# Reshaping a minibinder for an IclR-type protein

The target was an HTH iclR-type domain-containing protein from Comamonadaceae.

Target sequence: MQDFSTMTQGQQFQAQRHRISFAMSNFTLPLLRGVYQAFGGDMLQCIVLGEIAEHNAGRWLAREDNDPQALEDLERHPEVLRPCNALSIAEATGIPRETVRRKVLTLIENGMVYRAENGQLFVHPSVPDKFESMTQAMVPALLEAAQRIQARLEP

Starting binder sequence: MSEETFRELFEVFLRFIREVREVLEKAEEKGGSLDSLTMYKLMILMNRALRGFLEILAREAENS

Predicted starting complex, target first:
Amino acid sequence: MQDFSTMTQGQQFQAQRHRISFAMSNFTLPLLRGVYQAFGGDMLQCIVLGEIAEHNAGRWLAREDNDPQALEDLERHPEVLRPCNALSIAEATGIPRETVRRKVLTLIENGMVYRAENGQLFVHPSVPDKFESMTQAMVPALLEAAQRIQARLEP
Amino acid sequence: MSEETFRELFEVFLRFIREVREVLEKAEEKGGSLDSLTMYKLMILMNRALRGFLEILAREAENS
């Protein structure tokens, strides 16, 4: 019975809670520290940038035929990416619109976001390269954490 | 921290693991290199996980 299996899984989960929490923290804390340092302690810049990236890339990432070179050609961005603006970012994040506008200006000054002629916002194609080391370090750390958690959930 | 909050954090973590594995499996099918598209996808997944963690922890801090 699935409810009984769920309860049994939950009991193993609670018995291993501290070890699971430790594995998650070992992964999460260094990642958060790296992100914090990358944005000079301004985590609102990180949240705003991430939401712009989600708006831009959400539809495109779901495609099976996406062209990797389209990310590097700014003229193709309106064709393949979903544009956004400060209002839609504010609505999605709950951050006041004027605060979003200020973070967007900072992100533009730092070369992480650009504004097209019609005022719409896109993540600059250099951003994946700026976070390449962090992303490359994240993958093996995440898989190691996954292995430790899986081992704790097996009797 | 409540059992419900910890379970929510764990669910975010499990989804993140699953999604990263899926991206890596597709990259392996294309020869195993992490091209700019794969790096962009991983960056987005990282951001989703971080926002999920932060939202849950902020809610817990206000309720505790």

All structures and outcomes here were computed rather than measured, so take them as plausible but untested predictions.

## Side chains along the two helices

We began with Val20→Ser and Ile44→Phe. Val20, in the binder's first helix, touched target Leu142, while Ile44, in its second, lay against target Ala53, Glu54 and Leu61. The predicted verdict was a greatly impaired binder, and the pair was dropped. Ser20 still reached Leu142, but Phe44 traded Ala53 and Glu54 for target Ala57. A hydroxyl in greasy surroundings, an oversized ring, or both may have been responsible.

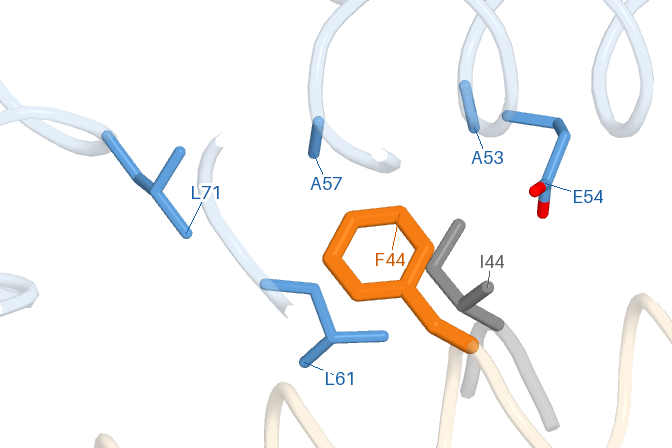
Ile44→Phe, with the old side chain in gray, the new one in orange, and target Ala53, Glu54, Ala57 and Leu61 in blue. The close-ups each come from a single predicted structure, whose polar contacts are dashed; the text counts only contacts that most of the models share.

Next came Met1→Phe and Leu37→Tyr. The backbone of binder Met1 hydrogen-bonded to target Arg17, and Leu37 rested on target Trp60, Asn66 and Pro68. When these entered the starting design, predicted binding declined, so neither was kept. The backbone bond survived, and Tyr37 added target Leu61 to its neighbours. The contacts did not explain the decline.

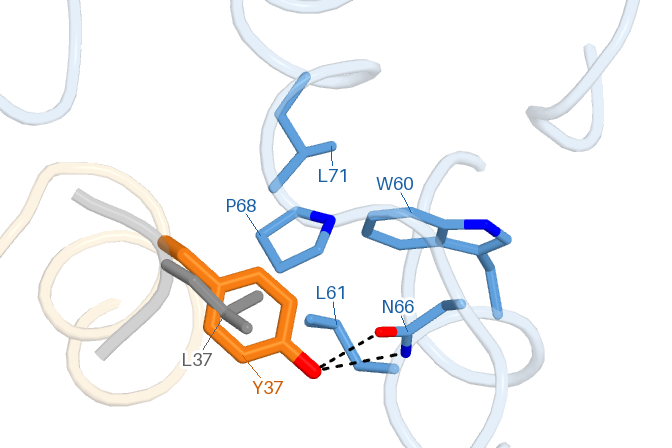
Leu37→Tyr beside target Trp60, Leu61, Asn66 and Pro68.

What about Ser36→Val with Arg48→His? Ser36 only grazed target Pro68 and Glu72, while Arg48 formed a salt bridge with target Glu54. The computed outcome was no real change, and the starting design stayed. Val36 settled against target Pro68 and Pro128, and His48 hydrogen-bonded to Glu54, perhaps exchanging one modest polar interaction for another.

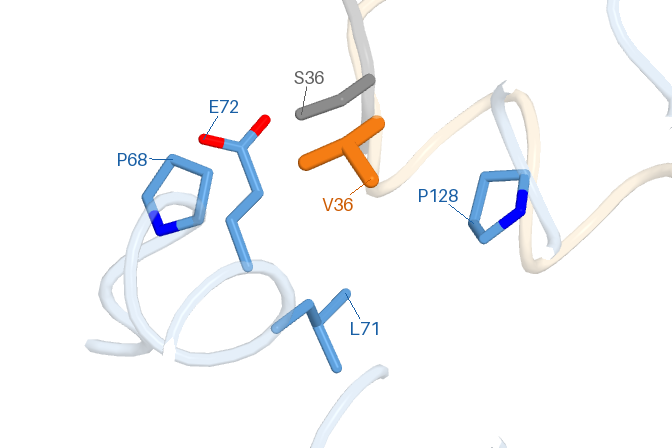
Ser36→Val with target Pro68, Leu71, Glu72 and Pro128.

Ile17→Trp and Val20→Leu enlarged neighbouring side chains that both touched target Leu142, with Ile17 also meeting target Ala146. Modelled in the complex, this variant seemed a much weaker binder and was discarded. Both positions held their contacts, and Trp17 reached target Met1 and Phe4, but the binder's N-terminus lost its backbone hydrogen bonds to target Arg17. The combined bulk may have unseated the first helix.

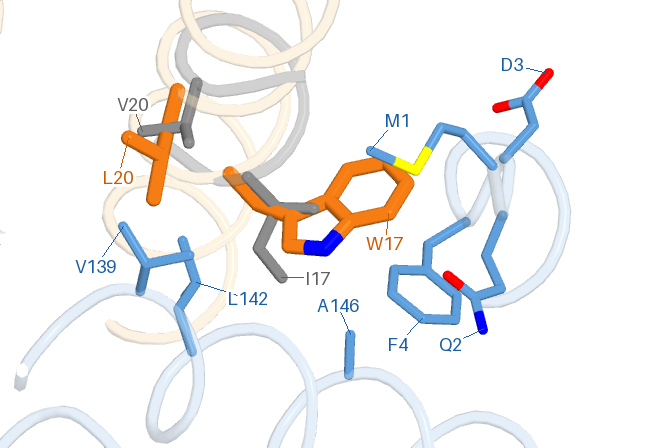
Ile17→Trp and Val20→Leu among target Met1, Phe4, Val139, Leu142 and Ala146.

## The second helix and the loop before it

Arg51→Lys altered a binder residue that made salt bridges with target Glu51 and Glu54. It did essentially nothing to predicted binding, and arginine stayed. Lys51 paired with Glu51 alone, which suggested that a positive charge there did not need to reach both glutamates.

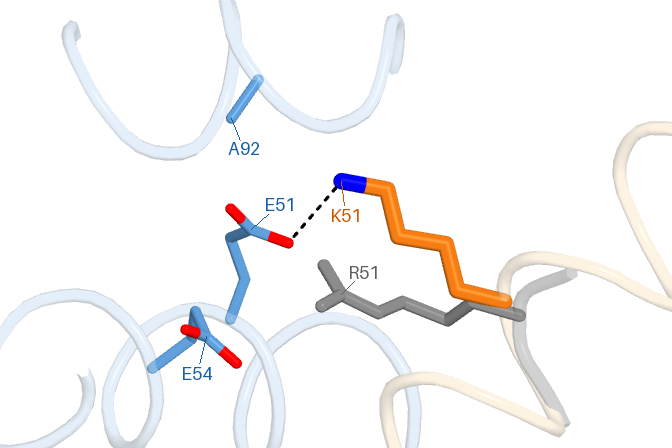
Arg51→Lys near target Glu51, Glu54 and Ala92.

Then came Met46→Arg, where the methionine lay against target Leu31 and Met138. This probably improved binding, according to the prediction, and the variant became the best design so far. Arg46 retained both contacts and added target Met134, while binder Tyr40 gained target Ala53. No salt bridge appeared for Arg46, so the benefit may have come from its reach: arginine has a hydrocarbon stem that can lie along nonpolar neighbours.

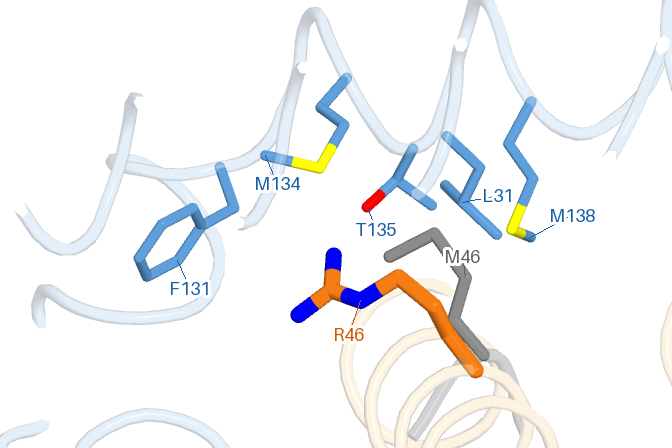
Met46→Arg among target Leu31, Phe131, Met134, Thr135 and Met138.

On that background came Leu34→Trp and Leu37→Val. Leu34, in the binder's loop, had no lasting contact with the target, and Leu37 touched target Trp60, Leu61 and Asn66. The verdict was an improved binder in the prediction, and both substitutions were carried forward with Arg46. Trp34 lay against target Gln136 and Val139, Val37 kept its neighbours and added target Pro68, and binder Ser36 hydrogen-bonded to that proline's backbone. The large ring plausibly extended the interface while the smaller valine let the helix settle, but neither was tested alone.

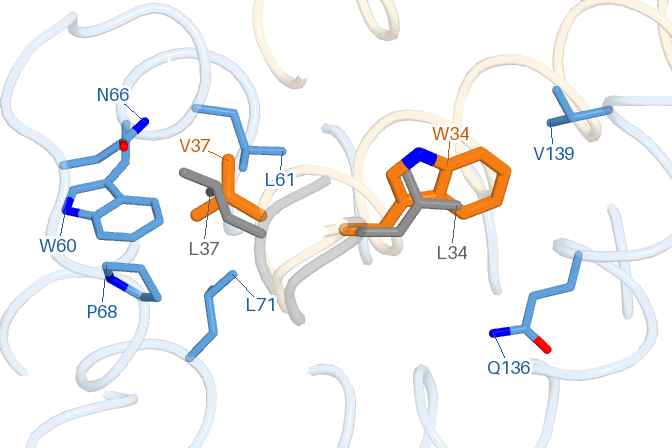
Leu34→Trp and Leu37→Val with target Trp60, Leu61, Asn66, Pro68, Gln136 and Val139.

Met43→Ile put a branched side chain where the binder's methionine touched target Val127. With it added to the best design so far, predicted binding held steady, and it was not retained. Ile43 met target Phe131 instead, and contacts elsewhere came and went, apparently in an even trade.

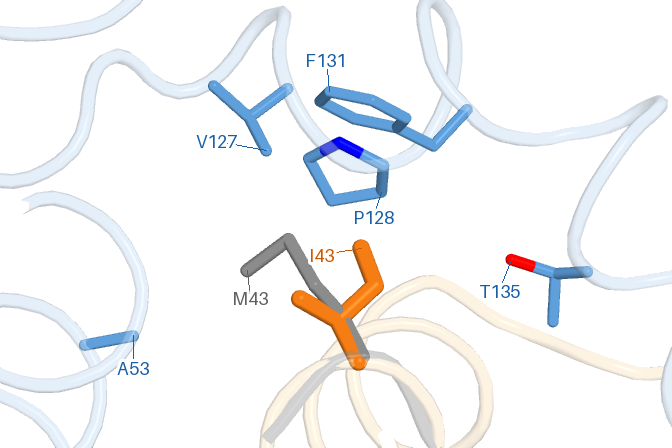
Met43→Ile near target Val127, Pro128 and Phe131.

## The hydrophobic faces

Phe6→Leu and Phe13→Trp changed two of the binder's rings. Phe6 nestled among target Phe13, Arg17, Ile20, Ser21 and Met24, and the binder's own Phe13 met target Met24, Phe27, Leu142, Ala145 and Ile149. The computed outcome was a loss of binding strength, so both phenylalanines stayed. Leu6 no longer reached Ile20 or Met24, whereas Trp13 added target Ala146. Lost coverage at position 6 was a plausible cause, though crowding at 13 could not be excluded.

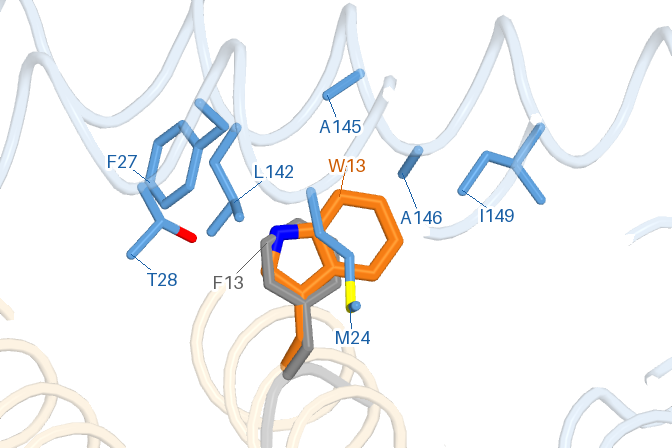
Binder Phe13→Trp among target Met24, Phe27, Leu142, Ala145, Ala146 and Ile149.

Leu42→Asn placed an amide of similar size where leucine sat against target Thr135 and Val139. In the modelled complex, this appeared to be a far weaker binder, and it was rejected. Asn42 only brushed those residues and target Met138, and binder Ser36 lost its bond to target Pro68. Most likely, the substitution removed hydrophobic packing and left a polar group without good hydrogen-bond partners.

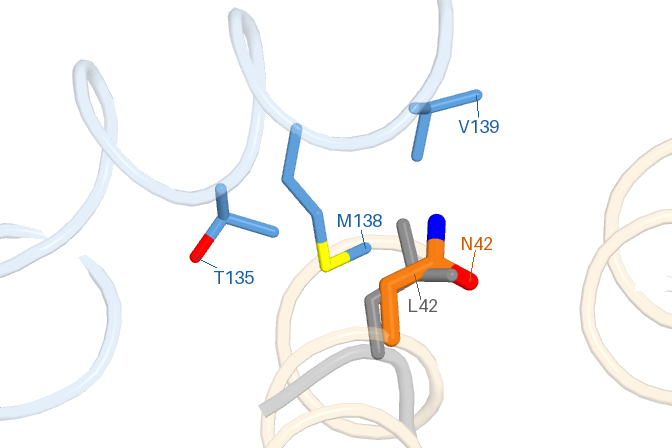
Leu42→Asn facing target Thr135, Met138 and Val139.

The next variant combined Ser2→Met and Phe10→Leu. Ser2 bonded through its backbone to target Arg17, and Phe10 spanned target Thr8, Phe13, Ile20, Met24 and Ile149. The pair had almost no effect on predicted binding and was left behind. The backbone bond persisted, while Leu10 kept only Met24. New contacts elsewhere, including a hydrogen bond from binder Arg21 to target Gln150, may have compensated.

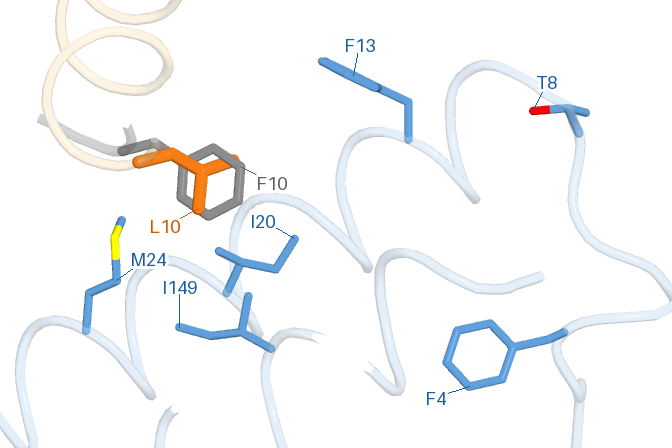
Phe10→Leu with target Thr8, Phe13, Ile20, Met24 and Ile149.

Met39→Leu came with Ile44→Leu. Met39 touched target Glu132 and Thr135, and Ile44 at this stage touched target Ala53 and Glu54. Together they probably made no difference to binding, as computed, and neither was adopted. Both leucines preserved those contacts, and Leu44 also reached target Leu61. These sites seemed to accept nonpolar side chains of similar size.

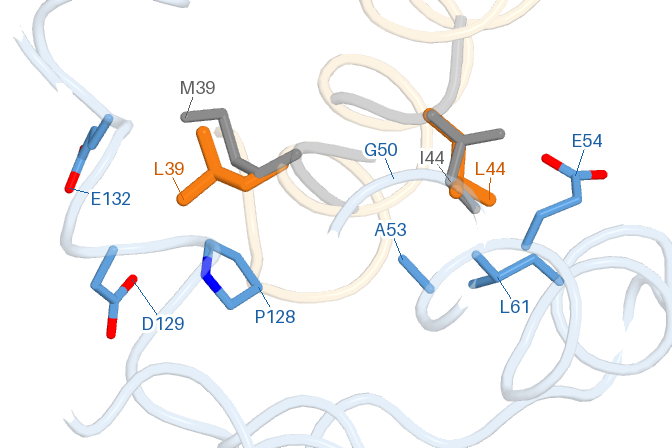
Met39→Leu and Ile44→Leu with target Ala53, Glu54, Leu61 and Glu132.

## The target surface opposite the second helix

Arg48→Leu removed the charge from a binder residue that leaned on target Glu54 and formed a salt bridge with it. The predicted verdict was an equivalent binder, and arginine remained. Leu48 found no consistent partner on the target. The bridge therefore seemed dispensable, perhaps because pairing charges barely repays the cost of taking them out of water.

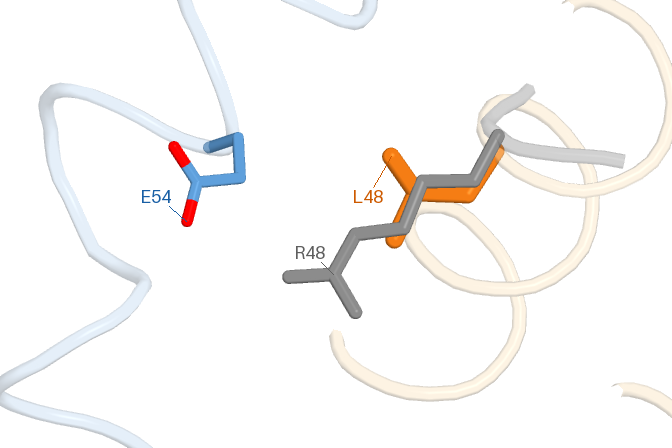
Arg48→Leu opposite target Glu54.

Ile44→Leu then returned alongside Val37→Ile. Val37 touched target Trp60, Leu61, Asn66 and Pro68, and Ile44 touched target Ala53 and Glu54. When both were introduced, computed binding stayed level, and the design was left as it was. Ile37 lost Leu61 while Leu44 gained it, so the packing may simply have been redistributed.

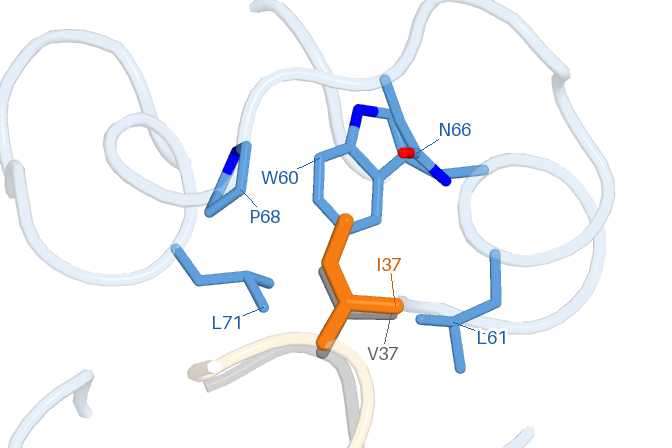
Val37→Ile beside target Trp60, Leu61, Asn66 and Pro68.

Met43→Phe put a ring at the binder position that touched target Val127. The outcome for predicted binding was no change, and methionine stayed. Phe43 kept Val127 and added target Leu49, Ala53 and Phe131. Taken with the isoleucine result, this suggested an accommodating hydrophobic site where extra contact brought little reward.

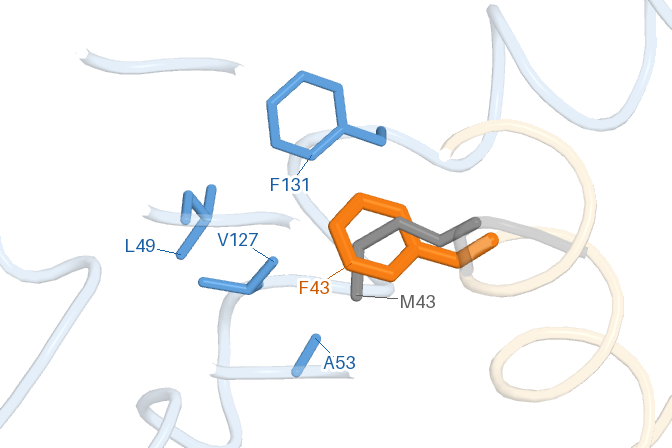
Met43→Phe among target Leu49, Ala53, Val127 and Phe131.

## The first helix and sites on its neighbour

Phe10→His brought a smaller, more polar ring to the position spanning target Thr8, Phe13, Ile20, Met24 and Ile149. Modelled with the target, the variant seemed no different as a binder and was not taken up. His10 retained only Ile20, and binder Arg21 again bonded to target Gln150. As with leucine, the result implied that phenylalanine's broad contact here was replaceable.

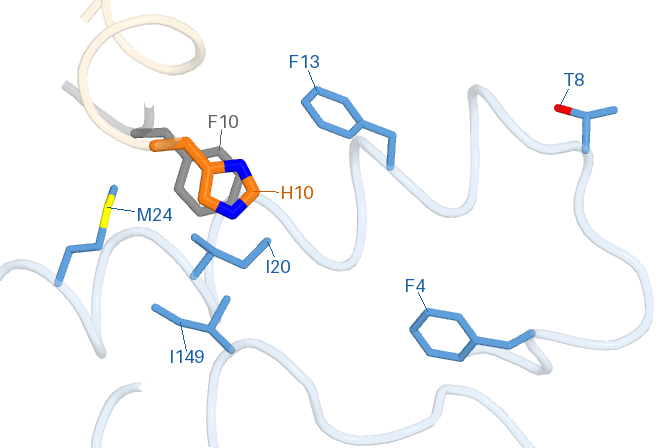
Phe10→His with target Thr8, Phe13, Ile20, Met24 and Ile149.

Ile17→Trp reappeared, this time with Ser36→Arg. Ile17 touched target Leu142 and Ala146, while Ser36 hydrogen-bonded to target Glu72 and the backbone of target Pro68. Relative to the best design so far, the pair did essentially nothing to expected binding and was set aside. Trp17 added target Gln150, and Arg36 formed salt bridges with target Glu72 and Asp129, though binder Val37 and Tyr40 lost some packing. Tryptophan could apparently fit, which cast suspicion on Val20→Leu in the earlier pairing, although the backgrounds differed.

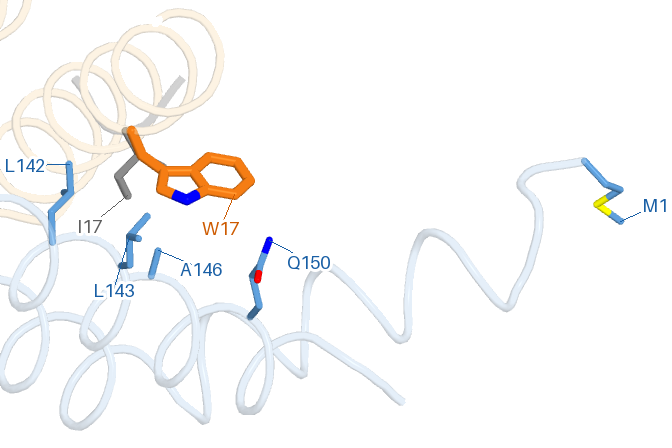
Ile17→Trp near target Leu142, Leu143, Ala146 and Gln150.

Another variant joined Glu3→Gln to Ile44→Pro. Glu3 hydrogen-bonded to target Gln14 and formed a salt bridge with target Arg17, and Ile44 rested on target Ala53 and Glu54. The prediction was that this probably impaired binding, so it was dropped. Gln3 kept both neighbours but lost the salt bridge, and Pro44 merely skimmed target Ala57. Proline lacks the backbone NH that a helix relies on and may have distorted this one, though the lost charge could also have mattered.

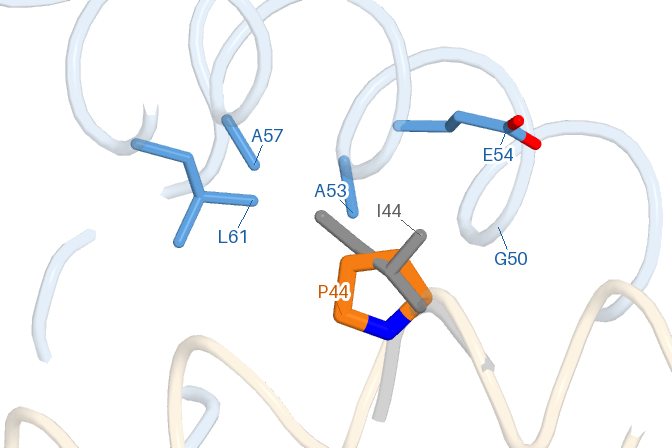
Ile44→Pro facing target Gly50, Ala53, Glu54, Ala57 and Leu61.

## The whole interface

The best design overall carried Leu34→Trp, Leu37→Val and Met46→Arg. It was predicted to bind better than the starting design, with a confidently modelled interface.

Final binder sequence: MSEETFRELFEVFLRFIREVREVLEKAEEKGGSWDSVTMYKLMILRNRALRGFLEILAREAENS

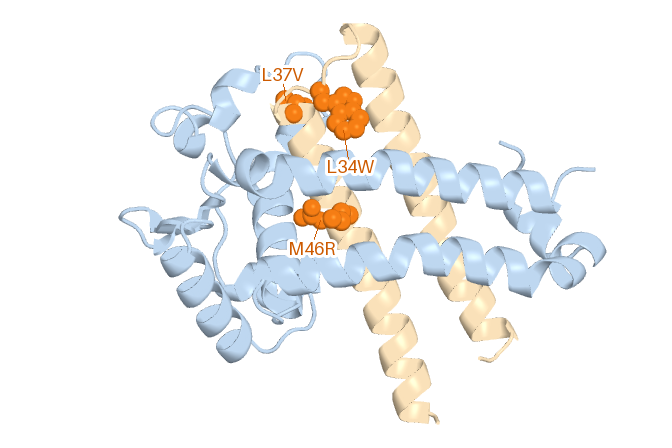
The final complex, with the target in pale blue, the binder in pale orange, and the substituted Trp34, Val37 and Arg46 as orange spheres.

So what did this target want? The predictions favored a broad hydrophobic face across both helices. On the first, binder Phe6, Phe13 and Phe16 covered a strip including target Ile20, Met24, Phe27 and Leu142. The results supported keeping phenylalanine at 6 and 13 and a compact valine at 20, although those positions changed only in pairs and Phe16 was never varied.

On the second helix, the clearest predicted preferences were nonpolar leucine at 42, against target Thr135 and Val139, and long arginine at 46, beside target Leu31, Met134 and Met138. Tryptophan at loop position 34 and valine at 37 were favored together, and isoleucine or leucine suited 44. Binder positions 10, 36, 39, 43, 48 and 51 tolerated the alternatives tried.

Above all, the predictions argued against a polar amide at 42. With less certainty, because each came paired with another substitution, they also disfavored serine or leucine at 20, tyrosine at 37, and phenylalanine or proline at 44.